The target is small ribosomal subunit protein bS20 from Planctomycetota, possibly a single domain of it.

Target sequence: MPNTESAKKRVRQSAERNARNLWRKRRLKSDTGDFAKAIIGGDPVVAAAEMRKAARTLDKIAATGTIHKNTAARKKSRMAAKLATLTKAK

Starting nanobody binder, numbered sequentially along the chain: QVQLQESGGGLVQAGGSLRLSCAASGYISDGDPMGWYRQAPGKEREFVAAIISVGFTLYADSVKGRFTISRDNAKNTVYLQMNSLKPEDTAVYYCAAVFTSSGTKTYWGQGTQVTVSS

Predicted complex (target, then binder):
Amino acid sequence: MPNTESAKKRVRQSAERNARNLWRKRRLKSDTGDFAKAIIGGDPVVAAAEMRKAARTLDKIAATGTIHKNTAARKKSRMAAKLATLTKAK
Amino acid sequence: QVQLQESGGGLVQAGGSLRLSCAASGYISDGDPMGWYRQAPGKEREFVAAIISVGFTLYADSVKGRFTISRDNAKNTVYLQMNSLKPEDTAVYYCAAVFTSSGTKTYWGQGTQVTVSS
């Protein structure tokens, strides 16, 4: 039977993993906001830079299992579609 | 930190071609978006083309099919091949690079004049 110290270690490790996932989700919200601001500003090169930053964060979050890889792919595709709208005729 | 120097501008007849170069001093990775903008007299600066990553380029509708953006990472240089030039393409062309490592920063070159005569 596992002892109390093994159970305490497992709880500690789970809490540390959850904290890292929460920090990553907060980073994604920030990165997504930066991309949205860049889209509103209408500058395709700036928006592309912010999209790349948000996409890196999405890949990290998907690697932890916090979101499904298909969710990350869909969000990246939607950002790319928004970016493409900045190149339309004015 | 990063300095951009455009070259290759000049006077060319309509239907002609020019190749613009943008040499970067400092580190530019192939994942850092770079692009070209232009400004005609009395008009606002407008987007022309961007290279975001390998195989990912964007073009303004007005230049699509005529202009090609490319990057040579060994030379830290971005190119704009401009074909089938029109008088409406007359402008100062600016290179830009965007970094996000410590907040979003855009670096601009000083510009190169392109004049297309009819």

All structures and binding changes here are computed predictions, and none is confirmed by measurement.

Trial 1. What is A50F, in the binder's CDR2, likely to do to binding?

Result: Likely nothing, so the starting design remains the baseline. Alanine only grazes target V45, whereas phenylalanine lies against target P44, V45, A48 and L83. Binder D61 also gains a salt bridge to target K88. There seems to be room for a ring, but the added contacts bring no predicted gain.

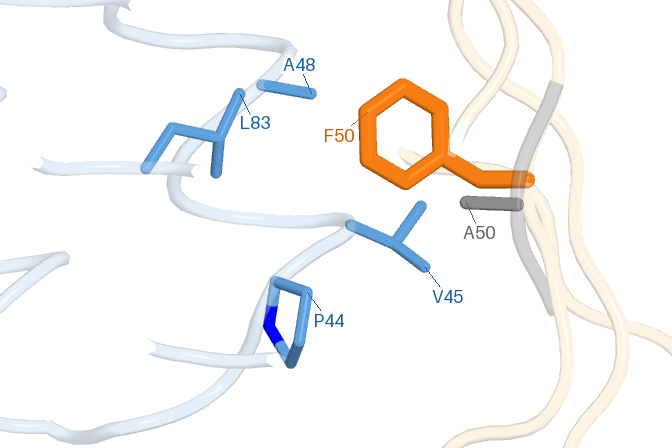
A50F beside target P44, V45, A48 and L83, with the old side chain gray, the new one orange and target residues blue. Each close-up shows one of several predicted models, with close polar atoms joined by dashes; the text follows the consensus of the predictions, so the two can differ.

Trial 2. Would you keep or drop a variant with A50E and F56Q, both in CDR2?

Result: Drop it; predicted binding suffers badly. No reliable pose emerges. In the baseline, binder A50 is near target V45 and binder F56 rests on target M51. Burying a charge in these nonpolar surroundings may be costly, though the two substitutions cannot be judged separately.

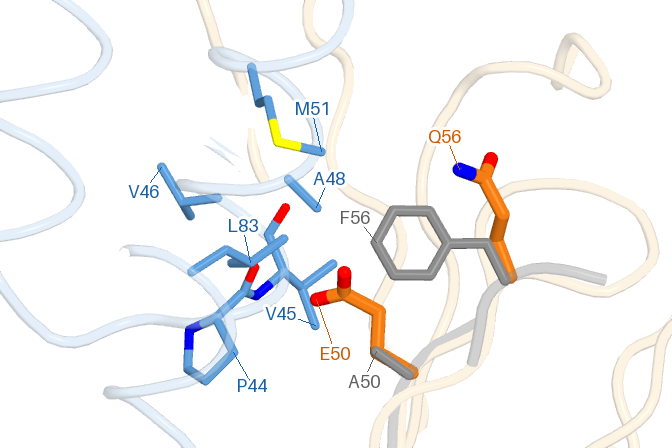
A50E and F56Q on the baseline pose, near target P44, V45, A48, M51 and L83.

Trial 3. Is P33A, in CDR1, worth making?

Result: Probably, yes. A gain in binding is predicted, and this becomes the baseline. Alanine sits against target A48 and A49, just as proline does. Binder F56 now reaches target L83 and binder T100 reaches target K53, while binder D61 loses a backbone hydrogen bond to target T87. Removing proline's rigid ring may let the loop settle more comfortably on the helix.

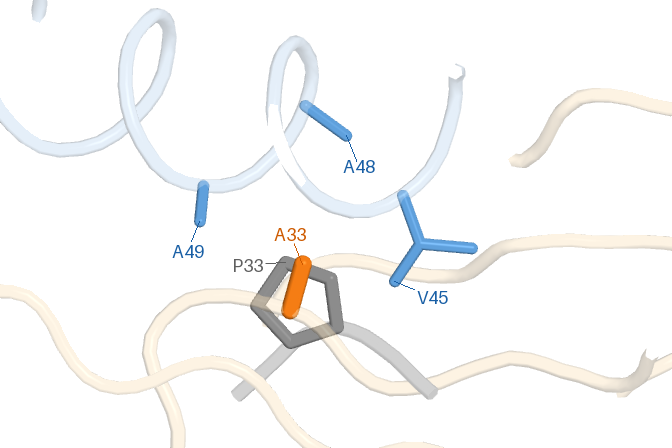
P33A with target V45, A48 and A49.

Trial 4. Would you expect D32E and G35I, both in CDR1, to destabilise the complex?

Result: Yes, it is likely much less stable, and its pose is uncertain. In the baseline, binder D32 touches target A49 and forms a salt bridge with target R56, while binder G35 lies just by target V45. Glutamate keeps the charge but lengthens its reach, and isoleucine adds bulk where there may be no room. Either could be responsible.

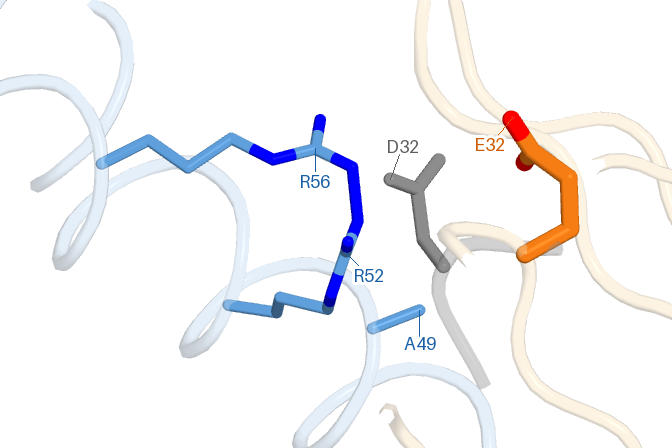
D32E with target A49, R52 and R56.

Trial 5. What are I52T and S53D in CDR2, with T104M and T106A in CDR3, likely to do to binding?

Result: Likely enhance it, and all four join the baseline. Binder position 53, previously without a steady contact, forms a salt bridge with target R52. Binder T52 stays against that arginine but gives up isoleucine's contact with target A48. Binder M104 trades a hydrogen bond to target E50 for packing on A49 and E50, and position 106 still only brushes target V46.

Elsewhere, binder V54 meets target R52 and framework Y37 gains contacts with target P44 and the V45 backbone, while binder F47 and T100 lose some packing. The new charge pair is a plausible contributor, but the gain belongs to the group.

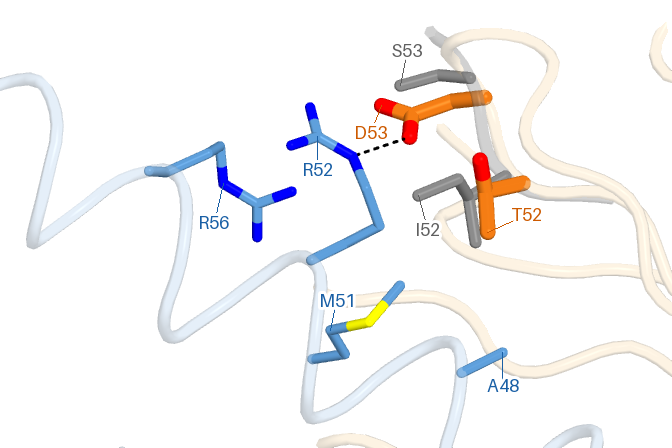
I52T and S53D with target A48, M51, R52 and R56.

Trial 6. Would you keep or drop D32G and A33Q in CDR1, combined with Y59G in CDR2 and V98P in CDR3?

Result: Drop them; predicted binding falls steeply, with no dependable pose. Glycine removes the binder's charge opposite target R56, and glutamine may crowd target A48 and A49. Proline replaces a valine nestled against target V45, V46 and A49, and could distort the loop. Binder Y59 has only a faint contact with target T87 to lose. No single cause can be picked out.

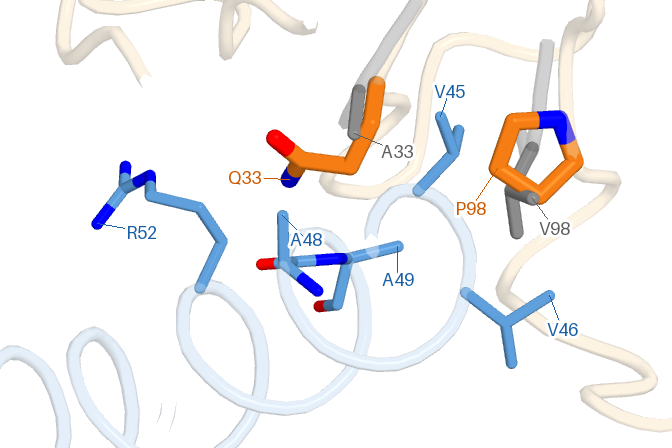
A33Q and V98P on the baseline pose, near target V45, V46, A48, A49 and R52.

Trial 7. Is it worth pairing L58S in CDR2 with V98L in CDR3?

Result: Probably not; binding is predicted to fall sharply. The binder cannot be placed with confidence. Serine is too small and polar to be a likely substitute for leucine against target L83 and T87. Leucine at binder position 98 remains hydrophobic, but may be too long for valine's place by target V45, V46 and A49.

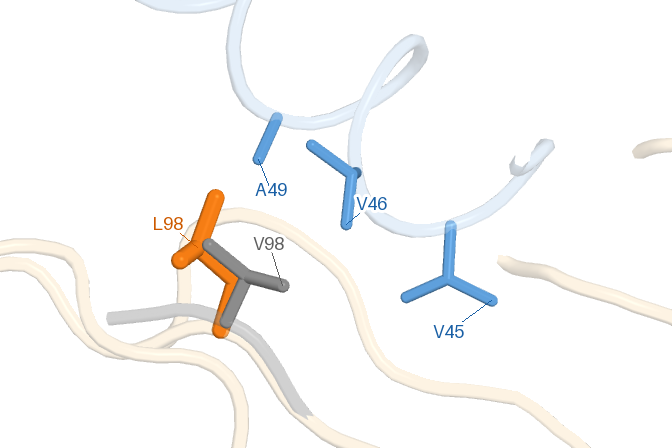
V98L on the baseline pose, near target V45, V46 and A49.

Trial 8. Would you expect G35I in CDR1 and A106S in CDR3 to destabilise the complex?

Result: Yes, a large loss of stability is predicted, and the pose is unresolved. Binder G35 and A106 only skim target V45 and V46, respectively. Since position 106 has already accommodated threonine, serine seems the milder change. Suspicion falls on the isoleucine, which also features in trial 4, although neither trial tests it alone.

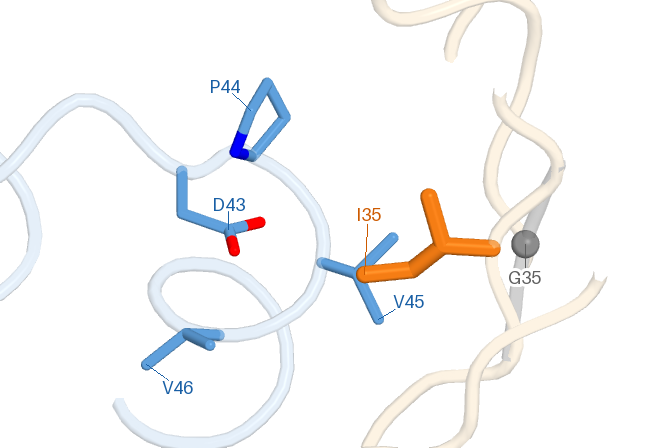
G35I on the baseline pose, near target D43, P44, V45 and V46.

Trial 9. What are D32H in CDR1 and D53P in CDR2 likely to do to binding?

Result: Likely diminish it greatly. Histidine holds no steady contact, losing target A49 and the salt bridge to target R56. Proline touches target R52 but cannot pair with its charge. Binder T52 also slips off R52, and binder T100 loses a hydrogen bond to R56. Stripping both arginines of their acidic partners probably outweighs a little new packing elsewhere.

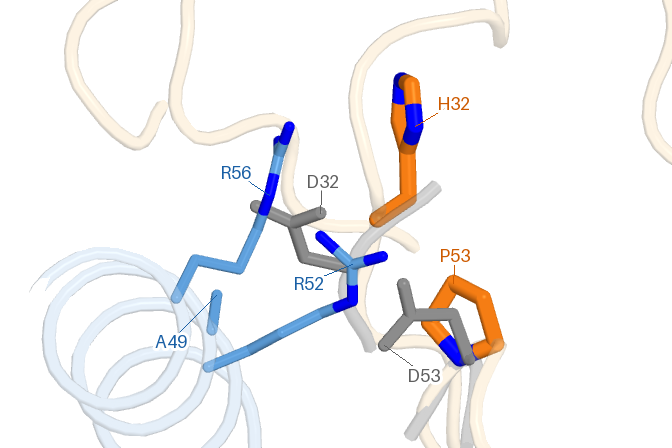
D32H and D53P with target A49, R52 and R56.

Trial 10. Would you keep or drop the CDR2 variant with D53G alone?

Result: Drop it; predicted binding suffers heavily. The salt bridge to target R52 disappears, and glycine makes no lasting contact. Binder D32 also loses target A49 and R56, and binder Y37 loses target P44, although binder F47 regains V45. The aspartate appears to steady more than its own contact, and glycine's flexibility may add to the loss.

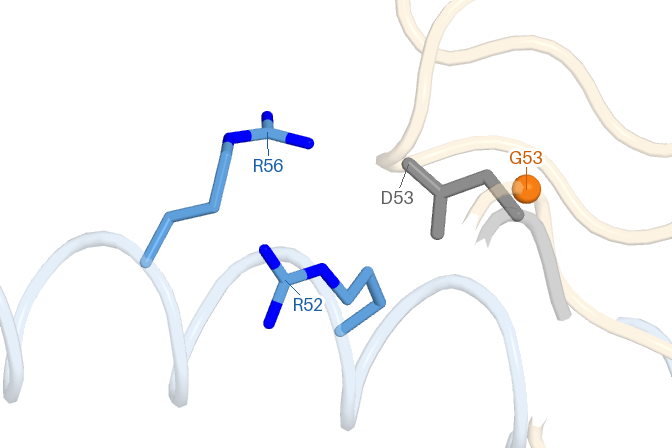
D53G with target R52 and R56.

Trial 11. Is T52L, in CDR2, worth making?

Result: Probably not; a large drop in binding is predicted. Leucine keeps threonine's contact with target R52 and adds target A48, while binder F47 picks up target V45. These contacts do not explain the drop. Isoleucine, present in earlier baselines, branches next to the backbone as threonine does, so shape may matter more here than hydrophobicity.

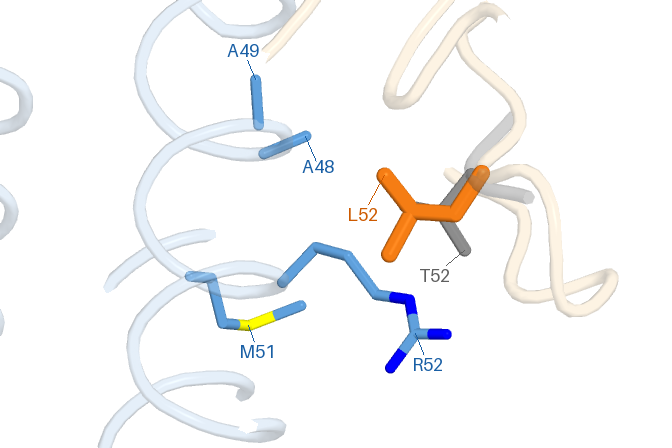
T52L with target A48, A49, M51 and R52.

Trial 12. Would you expect T52D in CDR2 and V98Y in CDR3 to destabilise the complex?

Result: Yes, it is likely destabilised substantially. The new aspartate touches target R52 without forming a salt bridge. Tyrosine keeps target V46 and A49 and hydrogen-bonds to target E50, but leaves V45. Binder D32 loses target A49 and R56, and binder Y37 loses target P44. The large ring may push the binder out of position, though the aspartate could share the blame.

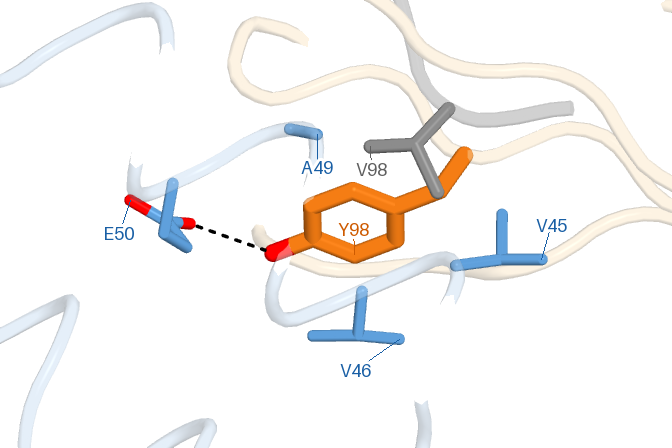
V98Y with target V45, V46, A49 and E50.

Trial 13. What is Y59H in CDR2, together with A96M, T100Y and M104V in CDR3, likely to do to binding?

Result: Likely nothing, and the baseline stands. Binder position 59 stays marginal to target T87, while methionine at 96 firms up a slight contact with target V45. Tyrosine at 100 exchanges a hydrogen bond to target R56 for packing on K53. Valine at 104 retains target E50 but not A49. These positions may be tolerant, or gains and losses may cancel.

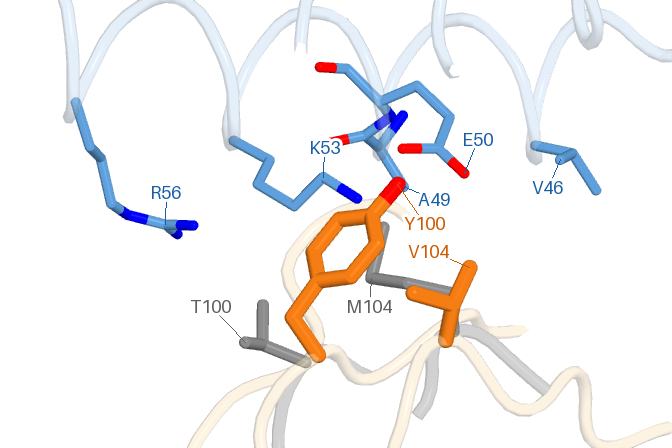
T100Y and M104V with target V46, A49, E50, K53 and R56.

Trial 14. Would you keep or drop G31A in CDR1 with S102L in CDR3?

Result: Keep them; predicted binding improves, making this the baseline. Neither position contacts the target steadily, before or after. Binder F47 regains target V45, binder T100 swaps its hydrogen bond to target R56 for packing on A49 and E50, and binder M104 leaves A49. An indirect effect on loop shape is plausible, but cannot be assigned to either substitution.

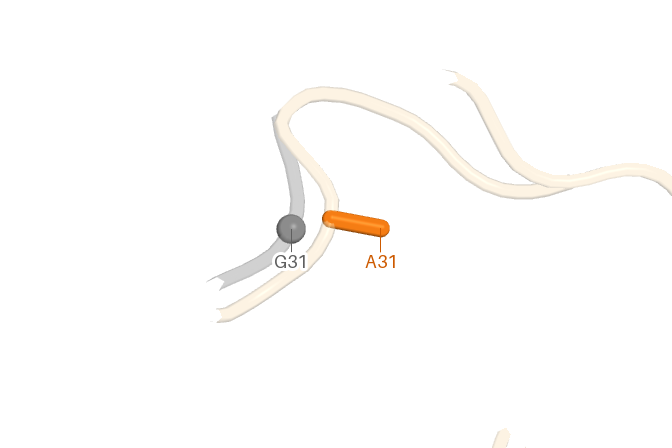
G31A, with no target residue close enough to be drawn.

Trial 15. Is it worth combining F56G in CDR2 with T100D in CDR3?

Result: Probably not; predicted binding is far weaker. The binder adopts a different pose. Its position 56 leaves target M51 and A80 and only grazes target K37. Its position 100 abandons target A49, E50 and K53 to touch target T32 and form a salt bridge with K75. Repulsion between the new aspartate and target E50 may disfavor the original pose, and glycine may loosen CDR2.

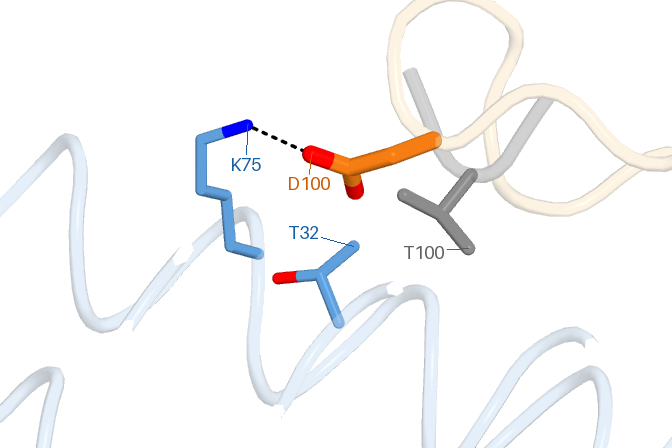
T100D with target T32 and K75, the baseline binder laid onto the variant's pose.

Trial 16. Would you expect G35R in CDR1, with D53G, L58F and Y59R in CDR2, to destabilise the complex?

Result: Yes, severe destabilisation is predicted, and no convincing pose is found. D53G, already costly alone, removes salt bridges that in this baseline reach both target R52 and R56. Arginine at binder position 35 may crowd target V45, and phenylalanine may fit target L83 and T87 less well than leucine. Binder Y59 has little contact to lose.

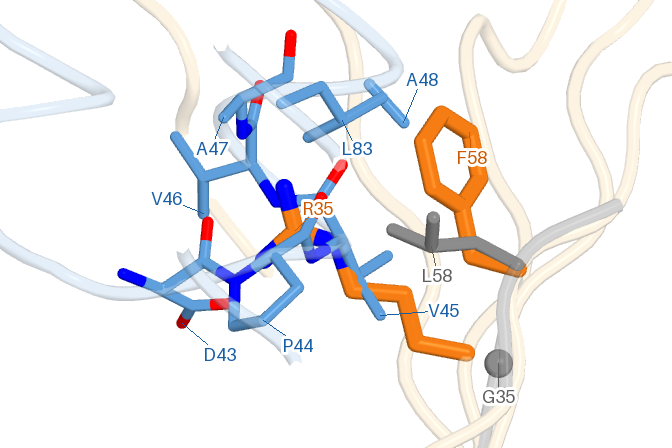
G35R and L58F on the baseline pose, near target D43, P44, V45, V46 and L83.

Trial 17. What is F99Y, in CDR3, likely to do to binding?

Result: Likely nothing, so it is not carried forward. Neither ring has a steady contact with the target, and the added hydroxyl apparently finds no partner there.

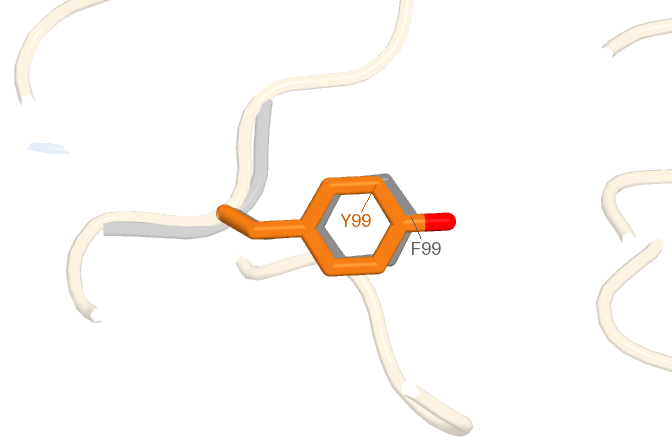
F99Y, with no target residue near enough to be shown.

Trial 18. Would you keep or drop F56A, in CDR2?

Result: Either way; predicted binding hardly shifts, and the baseline retains phenylalanine. Alanine loses the ring's contacts with target M51 and A80, yet little follows. The ring seems dispensable, which suggests that its loss alone does not account for trials 2 and 15.

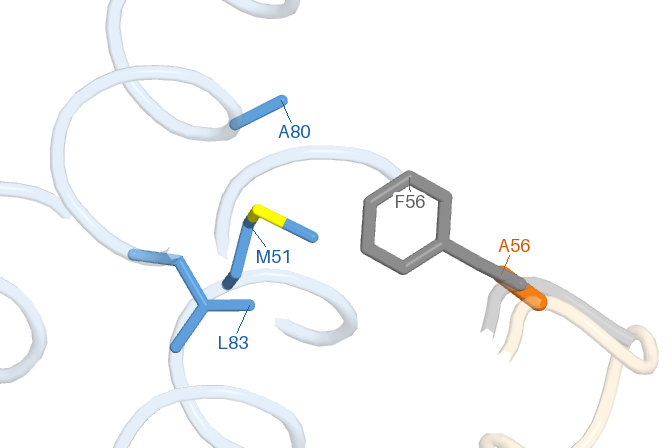
F56A with target M51, A80 and L83.

The best design overall comes from trial 14 and carries G31A, P33A, I52T, S53D, S102L, T104M and T106A. It has a confidently modelled interface and is predicted to bind far better than the starting design.

Final sequence: QVQLQESGGGLVQAGGSLRLSCAASGYISDADAMGWYRQAPGKEREFVAAITDVGFTLYADSVKGRFTISRDNAKNTVYLQMNSLKPEDTAVYYCAAVFTSLGMKAYWGQGTQVTVSS

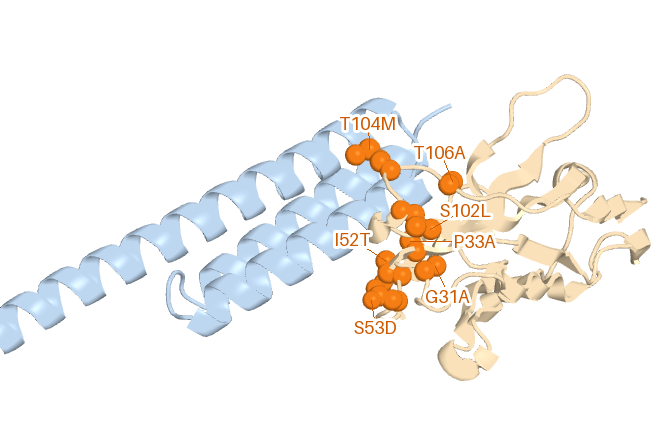
The final complex, with the target pale blue, the binder pale orange and side chains that differ from the start as orange spheres.

The predictions favor a binder that fits closely over the target's nonpolar helical surface and offers acidic partners to its arginines. Binder Y37 and F47, both in the framework, cover target P44 and V45, with Y37 also hydrogen-bonding to target D43. Compact binder A33 and V98 lie along target V45, V46, A48 and A49, and hydrophobic L58 meets target L83 and T87. Aspartates at binder positions 32 and 53 pair with target R56 and R52, the evidence being most direct for D53. Threonine suits binder position 52, and uncharged residues at 100 and 104 suit the area around target E50.

The predictions argue against glycine at binder position 53 and leucine at 52. Less certainly, since these substitutions appear only in combinations, they discourage bulk at 35, replacing D32, V98 or L58, and acidic residues at 50 or 100. Extra contact is not enough by itself: adding a ring at 50 or removing the one at 56 leaves predicted binding about the same.